Researcher: A tyrosine on one of the target's loops is surrounded by nanobody side chains. The target is pyridoxamine 5'-phosphate oxidase from Micromonosporaceae: MPHPAQIARTLAAGRLPGVAQVPYHSSPYRVRHATDQAGRPLLLCREGGRLDTALRPREGDDTAVVLAVGEARGARVWISGWATALEDIEARAAALEFAAANPVSDLLDVGRGFRLYRMDVAEVRLECPAGHLAEVDVDDYAAAEPEPSSSPVM

The starting nanobody, numbered sequentially along its chain, is: QVQLQESGGGVVGPGGSLRLACAFSGRTSSIFLVAWFRQTPGEERDFVAAISWDGTRTSYGDFVEGRFTITRDNAKNTVNLQMNFLKPEDTADYYCAAAVLTRRGVFDPYWGQGTQVTVSS

A model of the two together, with the target as the first chain:
């Protein structure tokens, strides 16, 4: 039986559609996503779009957000934490990690119409198909690896 | 449930200061962050400031321009908004709101009833 942390990492890897929710905003927001090597979600947003506007603090620290990913009749993960806009070198490095998991052509335009956010993870919750909802230890989540993709192409 | 009560509103001259407080009771352990919003008649609520429940992260609306400070007082179970260099355009009803993160990843907001701030000579 796969460990819950591995299941969560596999769901969060960027292979399925993601949905973001931001406190006090008219959520939810569809978002293209991937993870870095520690499983921190990377969120690809159009500059000036609804989610980008919701995530950009004017002054101060990161913006609270939940990323939800799930199959219609399968397992579901909720990752809550704090999103930070990435800049310059860090954005470029994150775009490479994003592309390795979820190659999206808009990554070429990060800094030119698109912005990457990275989430510091505060909580991970997993719902299995049997309906059990459990908290996944954040350190276990970060240390786990997603299951390999079964469909490597080109 | 979480209950919120604002206090500290009033009338002050331009350039003056006020300190708003939001007191919390009930199931406060489920709170993820607290925010202040303000609203003038006929307009949508504007974001003023937010603080994480543990007090380590803050954010501010762009109109604040360094004039306001949000803090958490863990001992009194309150969140405070120190407002300095007040301008007539800061006149509004000020609301605190707690965002509770539900078990299924939904932020459920709980709102206070508001406190009026009036800046006039």
């Amino acid at each position: 039986m796969p460990h819950p942390a591995q299941i969560a990492r596999t769901l969060a890897a960027g292979r399925l559609p993601g949905v973001a929710q931001v406190p006090y905003h008219s959520s939810p927001y569809r978002v293209r996503h991937a993870t870095d090597q520690a499983g921190r979600p990377l969120l690809l947003c159009r500059e000036g779009g609804r989610l980008d506007t919701a995530l950009r603090p004017r002054e101060g620290d990161d913006t609270a957000v939940v990323l939800a990913v799930g199959e219609a009749r399968g397992a579901r993960v909720w990752i809550s934490g704090w999103a930070t806009a990435l800049e310059d070198i860090e954005a470029r490095a994150a775009a490479l990690e994003f592309a390795a998991a979820n190659p999206v052509s808009d990554l070429l335009d990060v800094g030119r119409g698109f912005r990457l956010y990275r989430m510091d993870v505060a909580e991970v919750r997993l719902e299995c198909p049997a309906g059990h909802l459990a908290e996944v230890d954040v350190d276990d989540y970060a240390a786990a690896e997603p299951e390999p993709s079964s469909s490597p192409v080109m | 449930q979480v209950q919120l009560q604002e206090s500290g509103g009033g009338v002050v001259g331009p350039g003056g200061s006020l300190r708003l407080a939001c007191a919390f009771s009930g199931r406060t352990s489920s709170i993820f962050l607290v925010a202040w919003f303000r609203q003038t008649p006929g307009e949508e609520r504007d974001f003023v400031a937010a603080i994480s429940w543990d007090g380590t992260r803050t954010s501010y609306g762009d109109f604040v321009e360094g004039r306001f400070t949000i803090t958490r007082d863990n001992a009194k179970n309150t969140v405070n908004l120190q407002m300095n260099f007040l301008k007539p355009e800061d006149t509004a009803d000020y609301y605190c709101a707690a965002a509770v993160l539900t078990r299924r990843g939904v932020f459920d907001p709980y709102w206070g009833q508001g406190t009026q701030v009036t800046v006039s000579s």

How do they meet?

Modeller: That tyrosine, Y24, touches the binder's CDR1, CDR3 and framework. CDR2 lies by the target's W82 and several aspartates, while CDR3 also runs along its strands. All structures and binding effects here come from computation, not measurement. Each candidate is built from, and compared with, the best design so far, the incumbent.

Researcher: What happens with L33D, V100T and V106L?

Modeller: Predicted binding is greatly reduced, and no reliable pose emerges. In CDR1, L33 rests against the target's P23 and Y24, whereas V100 and V106 in CDR3 make little contact. A short, charged side chain may suit that spot poorly, but the three swaps cannot be separated.

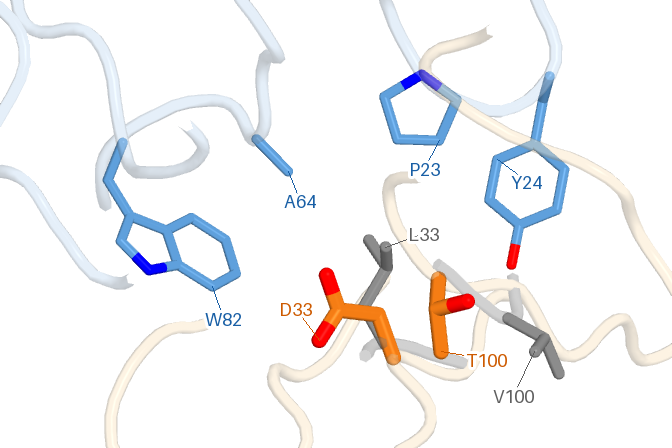
L33D and V100T overlaid on the earlier pose near target P23, Y24 and W82, with old side chains gray, new ones orange and target residues blue. Dashes in these pictures mark polar contacts in a single prediction; some don't hold up in repeat predictions, and the text doesn't count them.

Researcher: And A35I?

Modeller: This is expected to be a much weaker binder, with no dependable placement. The small A35 in CDR1 sits directly against the target's Y24, so branched isoleucine probably crowds the ring.

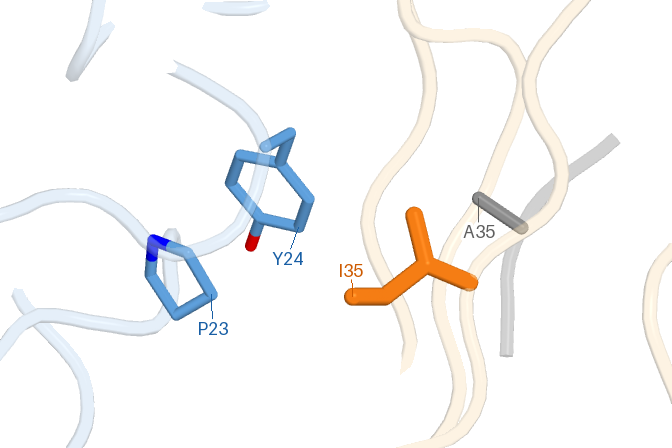
A35I beside target P23 and Y24.

Researcher: What about F107T?

Modeller: Predicted binding is sharply reduced, and the pose becomes uncertain. F107 in CDR3 covers the target's Q21, P23, V65 and V66, and its backbone hydrogen-bonds to Q21. Threonine is likely too small and polar to cover this largely hydrophobic patch.

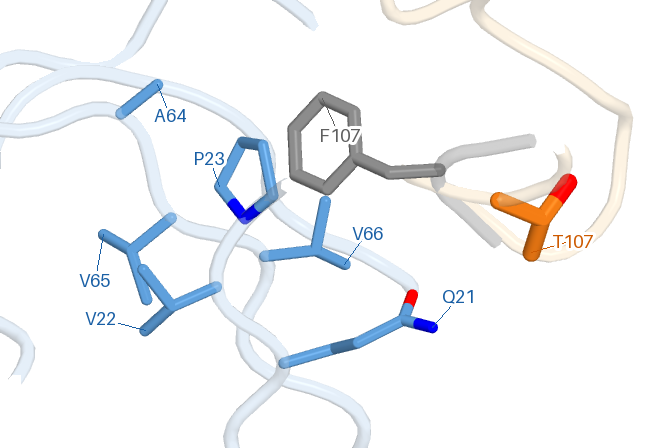
F107T overlaid on the earlier pose, by target Q21, P23, V65 and V66.

Researcher: Suppose CDR3 takes R103G, R104K and F107P.

Modeller: A far weaker binder is expected, without a credible pose. R103 touches the target's L133 and bonds through its backbone to R125, while R104 lies on W78 and pairs with E127. Lysine keeps that charge, but glycine loosens the loop, and proline removes both the ring and the backbone NH at 107. Any of these could contribute.

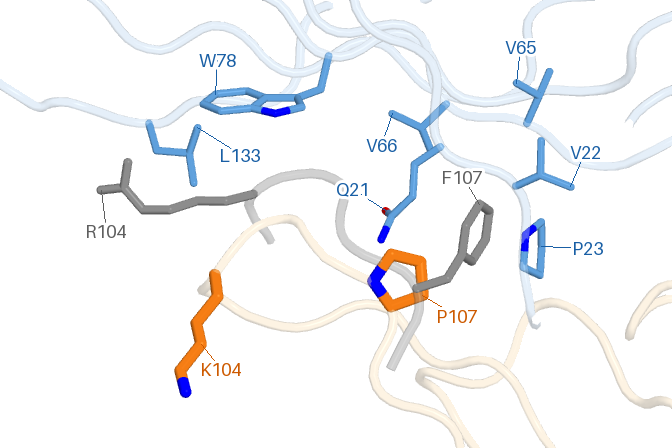
F107P and R104K overlaid on the earlier pose, near target Q21, P23, V66 and W78.

Researcher: How does P109D fare?

Modeller: Predicted binding is improved, making this the incumbent. Proline at this CDR3 position simply leans on the target's Y24. Aspartate keeps that contact and adds a hydrogen bond to the Y24 backbone, which plausibly anchors the loop. The binder's A99, L101 and W111 also gain contacts, with P23, S80 and Y24 respectively.

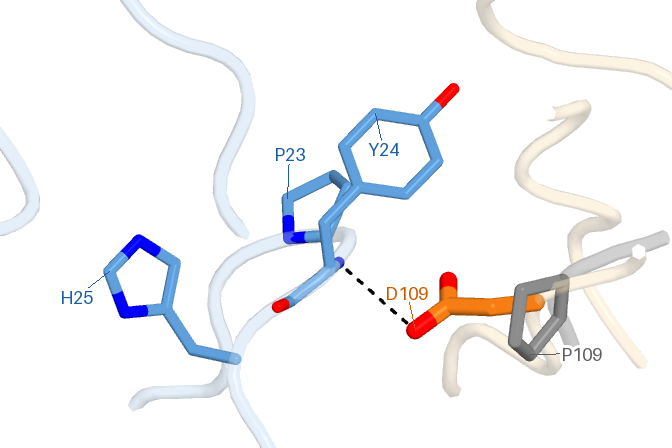
P109D with target P23, Y24 and H25.

Researcher: What do L33I, T56D and D109L do?

Modeller: They give what is expected to be a weaker binder. I33 retains the leucine's contacts, and position 56 in CDR2 only grazes the target's D61 either way. L109 still touches Y24 but cannot hydrogen-bond through its side chain. That loss is a plausible cause, though it is not isolated here.

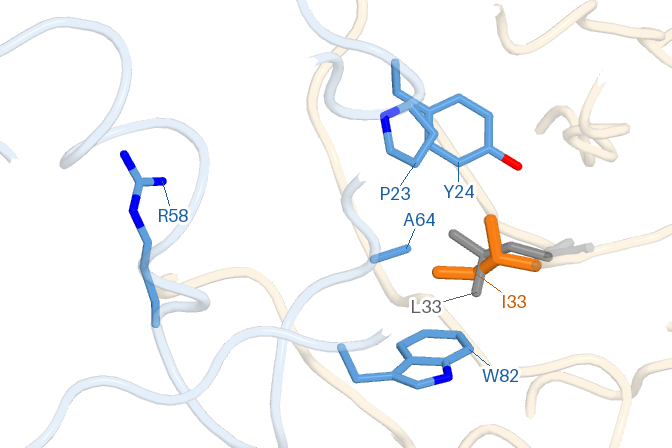
L33I near target P23, Y24 and W82.

Researcher: And L33Y, W53L and D109V?

Modeller: Predicted binding is heavily reduced, with no trustworthy pose. Valine gives up the D109 hydrogen bond, and tyrosine adds bulk where L33 meets the target's P23, Y24 and W82. W53 in CDR2 has no consistent target contact. The cause could be shared.

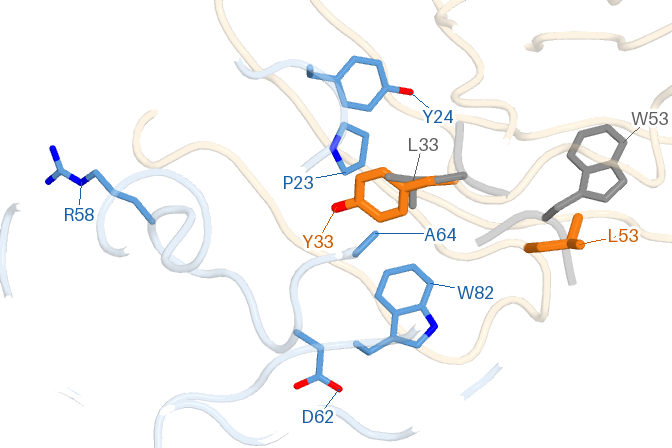
L33Y and W53L near target P23, Y24, D62 and W82.

Researcher: What about R57Y alone?

Modeller: Expect a much weaker binder, for which no pose is convincing. R57 in CDR2 lies against the target's D61 and W82 and forms salt bridges with its D62 and D120. Tyrosine could offer a ring to W82 but no charge to the aspartates, suggesting that the charge matters.

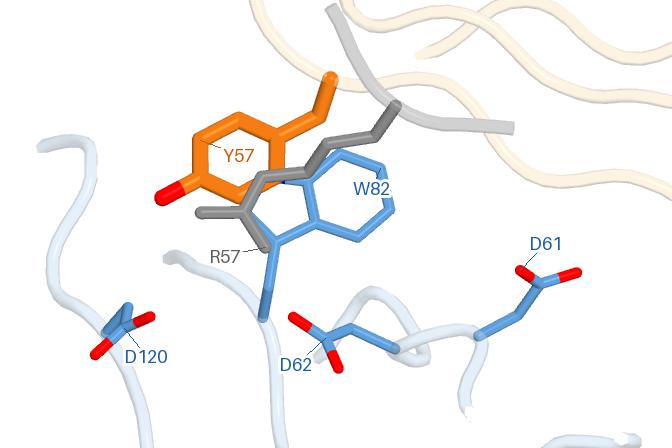
R57Y among target D61, D62, W82 and D120.

Researcher: How about L33E, V34L and R103S?

Modeller: This candidate is expected to be a stronger binder, and it becomes the incumbent, carrying D109 along. E33 trades leucine's packing for a side-chain hydrogen bond to the target's Y24, perhaps helped by reaching farther than aspartate. Position 34 still only brushes Y24, and S103 preserves the backbone bond to R125. The binder's F32 and S59 gain contacts with G81 and D61, while S52 loses its packing on W82. No single swap can take the credit.

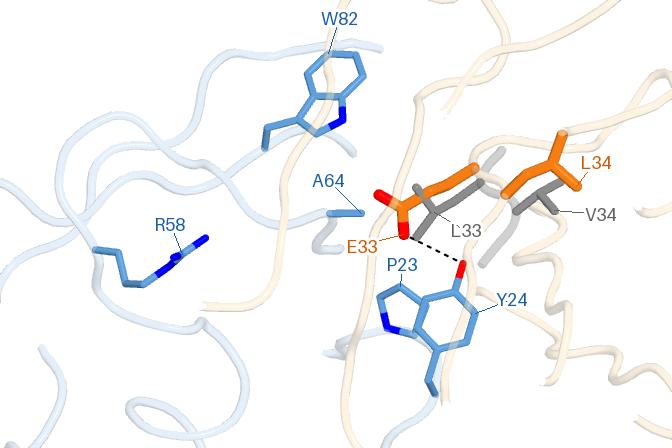
L33E and V34L near target P23, Y24 and W82.

Researcher: What follows from S103W, F107K and D109I?

Modeller: Predicted binding is greatly reduced, leaving no reliable pose. Lysine brings charge to the hydrophobic patch under F107, isoleucine forfeits the bond to the target's Y24, and tryptophan adds bulk beside R125. Their separate effects are unknown.

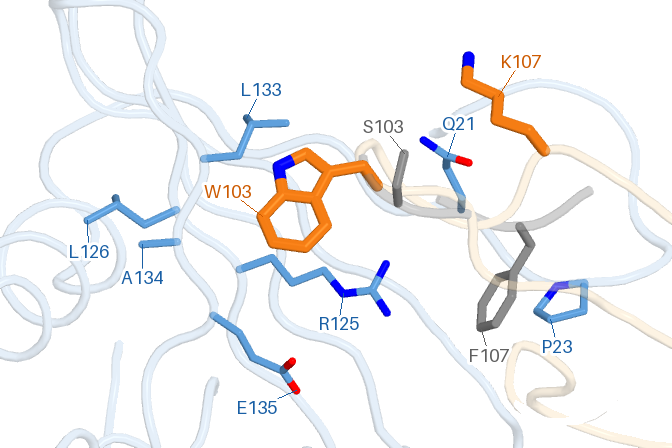
S103W and F107K near target Q21, P23, R125 and L133.

Researcher: And R57V, A99I and V106Y?

Modeller: The result is expected to be a far weaker binder, with its placement unresolved. Valine cannot form the R57 salt bridges, which may be explanation enough. Isoleucine could also crowd the target's P23 and Y24, where A99 fits, and tyrosine enlarges a residue that only skims Q21, V66 and W78.

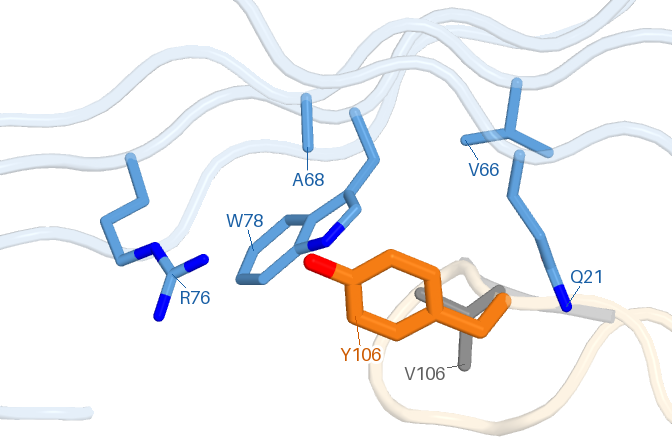
V106Y near target Q21, V66 and W78.

Researcher: What about L34W, R57W and A97I?

Modeller: Predicted binding is much reduced, and the nanobody adopts a different pose. W57 lies against another surface, including the target's E71, R76 and P129, instead of pairing with the aspartates. Positions 34 and 97 no longer reach Y24. Lost charge and added bulk may together disfavor the original arrangement.

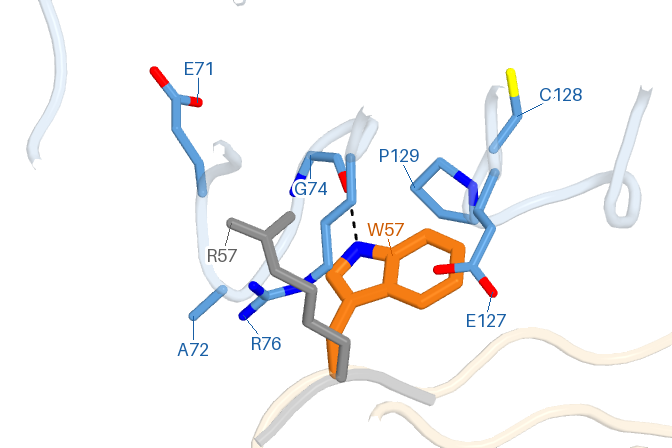
R57W by target E71, R76, E127 and P129, with the old binder overlaid on the new pose.

Researcher: What does S103A do?

Modeller: Predicted binding is essentially unchanged, so the incumbent keeps serine. The hydrogen bond to the target's R125 comes from the binder's backbone and survives with alanine, so the hydroxyl appears dispensable.

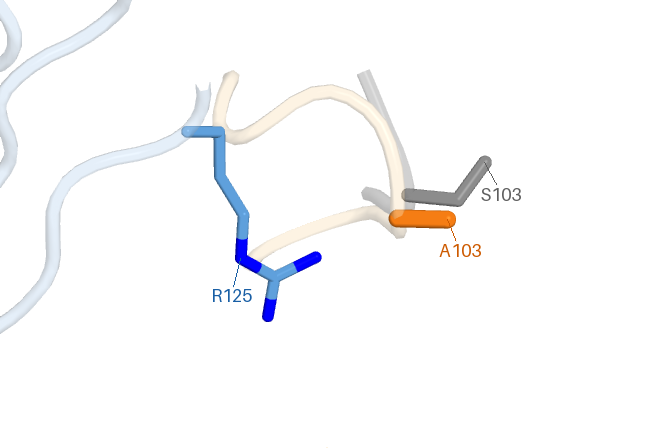
S103A beside target R125.

Researcher: And D109R?

Modeller: With this swap, predicted binding is sharply reduced. Arginine still touches the target's Y24 but loses the bond to its backbone and the contact with P23. The binder's E33 loses its bond to Y24 too. A long, positive hydrogen-bond donor seems a poor substitute for a short acceptor here.

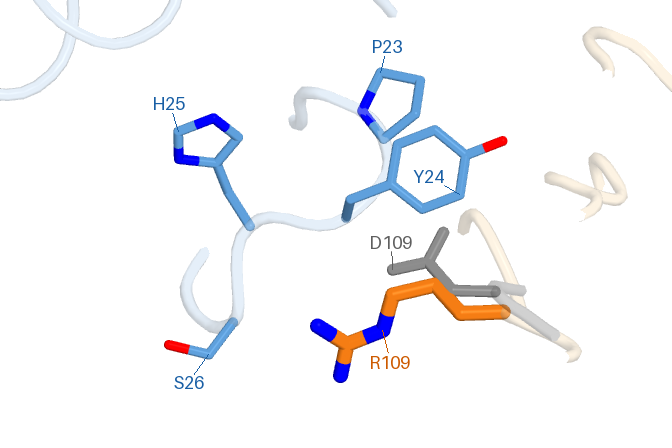
D109R near target P23, Y24, H25 and S26.

Researcher: How do S52F, S59T and F107Y fare?

Modeller: A much weaker binder is expected. In CDR2, F52 now presses on the target's W82, and T59 trades contact with D61 for a bond to the E59 backbone. Y107 keeps most of the phenylalanine's contacts but loses A64, and the binder's F32 loses G81 and A122. These mixed changes do not clearly explain so large a drop.

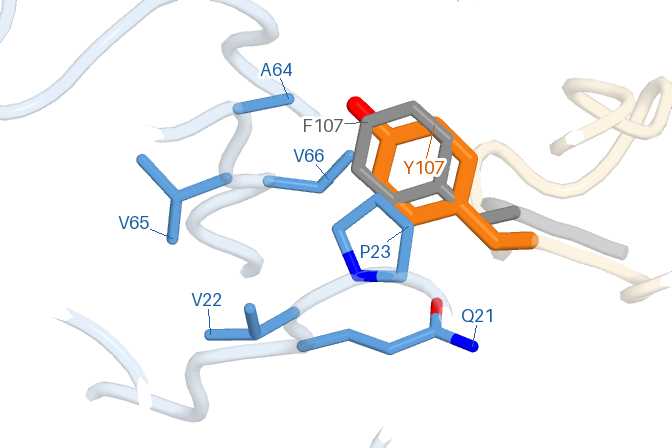
F107Y by target Q21, P23, A64, V65 and V66.

Researcher: What about R57W, A98L and R104I?

Modeller: Predicted binding is greatly reduced, and no dependable pose appears. Both arginines lose their salt bridges, R57 with the target's D62 and D120, and R104 with E127. Leucine also enlarges a CDR3 position at the edge of Y24. The lost charges are likely contributors, although the swaps act together.

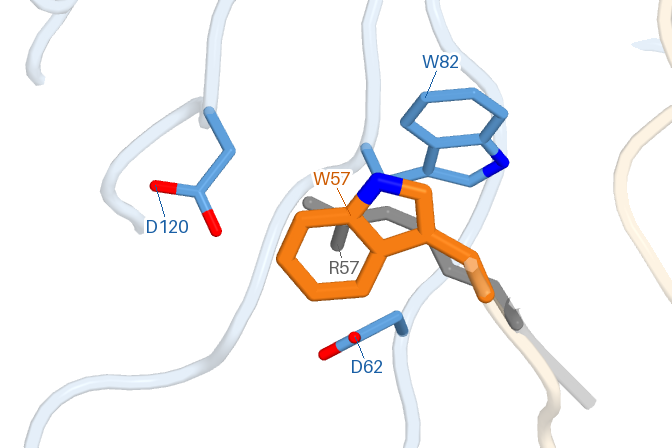
R57W near target D62, W82 and D120.

Researcher: Which design comes out best overall?

Modeller: The one carrying L33E, V34L, R103S and P109D. It is expected to be a much stronger binder than the start, and its interface is predicted with confidence: QVQLQESGGGVVGPGGSLRLACAFSGRTSSIFELAWFRQTPGEERDFVAAISWDGTRTSYGDFVEGRFTITRDNAKNTVNLQMNFLKPEDTADYYCAAAVLTSRGVFDDYWGQGTQVTVSS

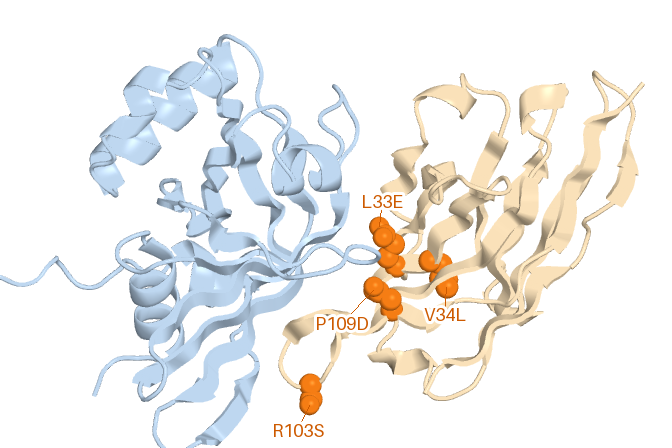
The final complex, with the target pale blue, the binder pale orange and side chains that differ from the start as orange spheres.

Researcher: So what does this target want from a binder?

Modeller: The predictions favor a close fit around the target's Y24. That means a small alanine at binder position 35, probably also at 97 and 99, with the aromatic F37 and W111 alongside. Aspartate at 109 supplies a short acceptor for the Y24 backbone. Glutamate at 33 adds another hydrogen bond, though its benefit is not isolated.

Beyond that loop, they favor phenylalanine at 107 over the target's P23, V65 and V66, and arginine at 57 for its D62 and D120. R104 against W78 and E127 and F32 against W82 look worth keeping, although neither is tested alone. Position 103 works through its backbone, and serine or alanine serves equally.

The predictions argue against added bulk next to Y24, a small or polar residue at 107, an uncharged residue at 57, and a positive or, less certainly, hydrophobic replacement for D109.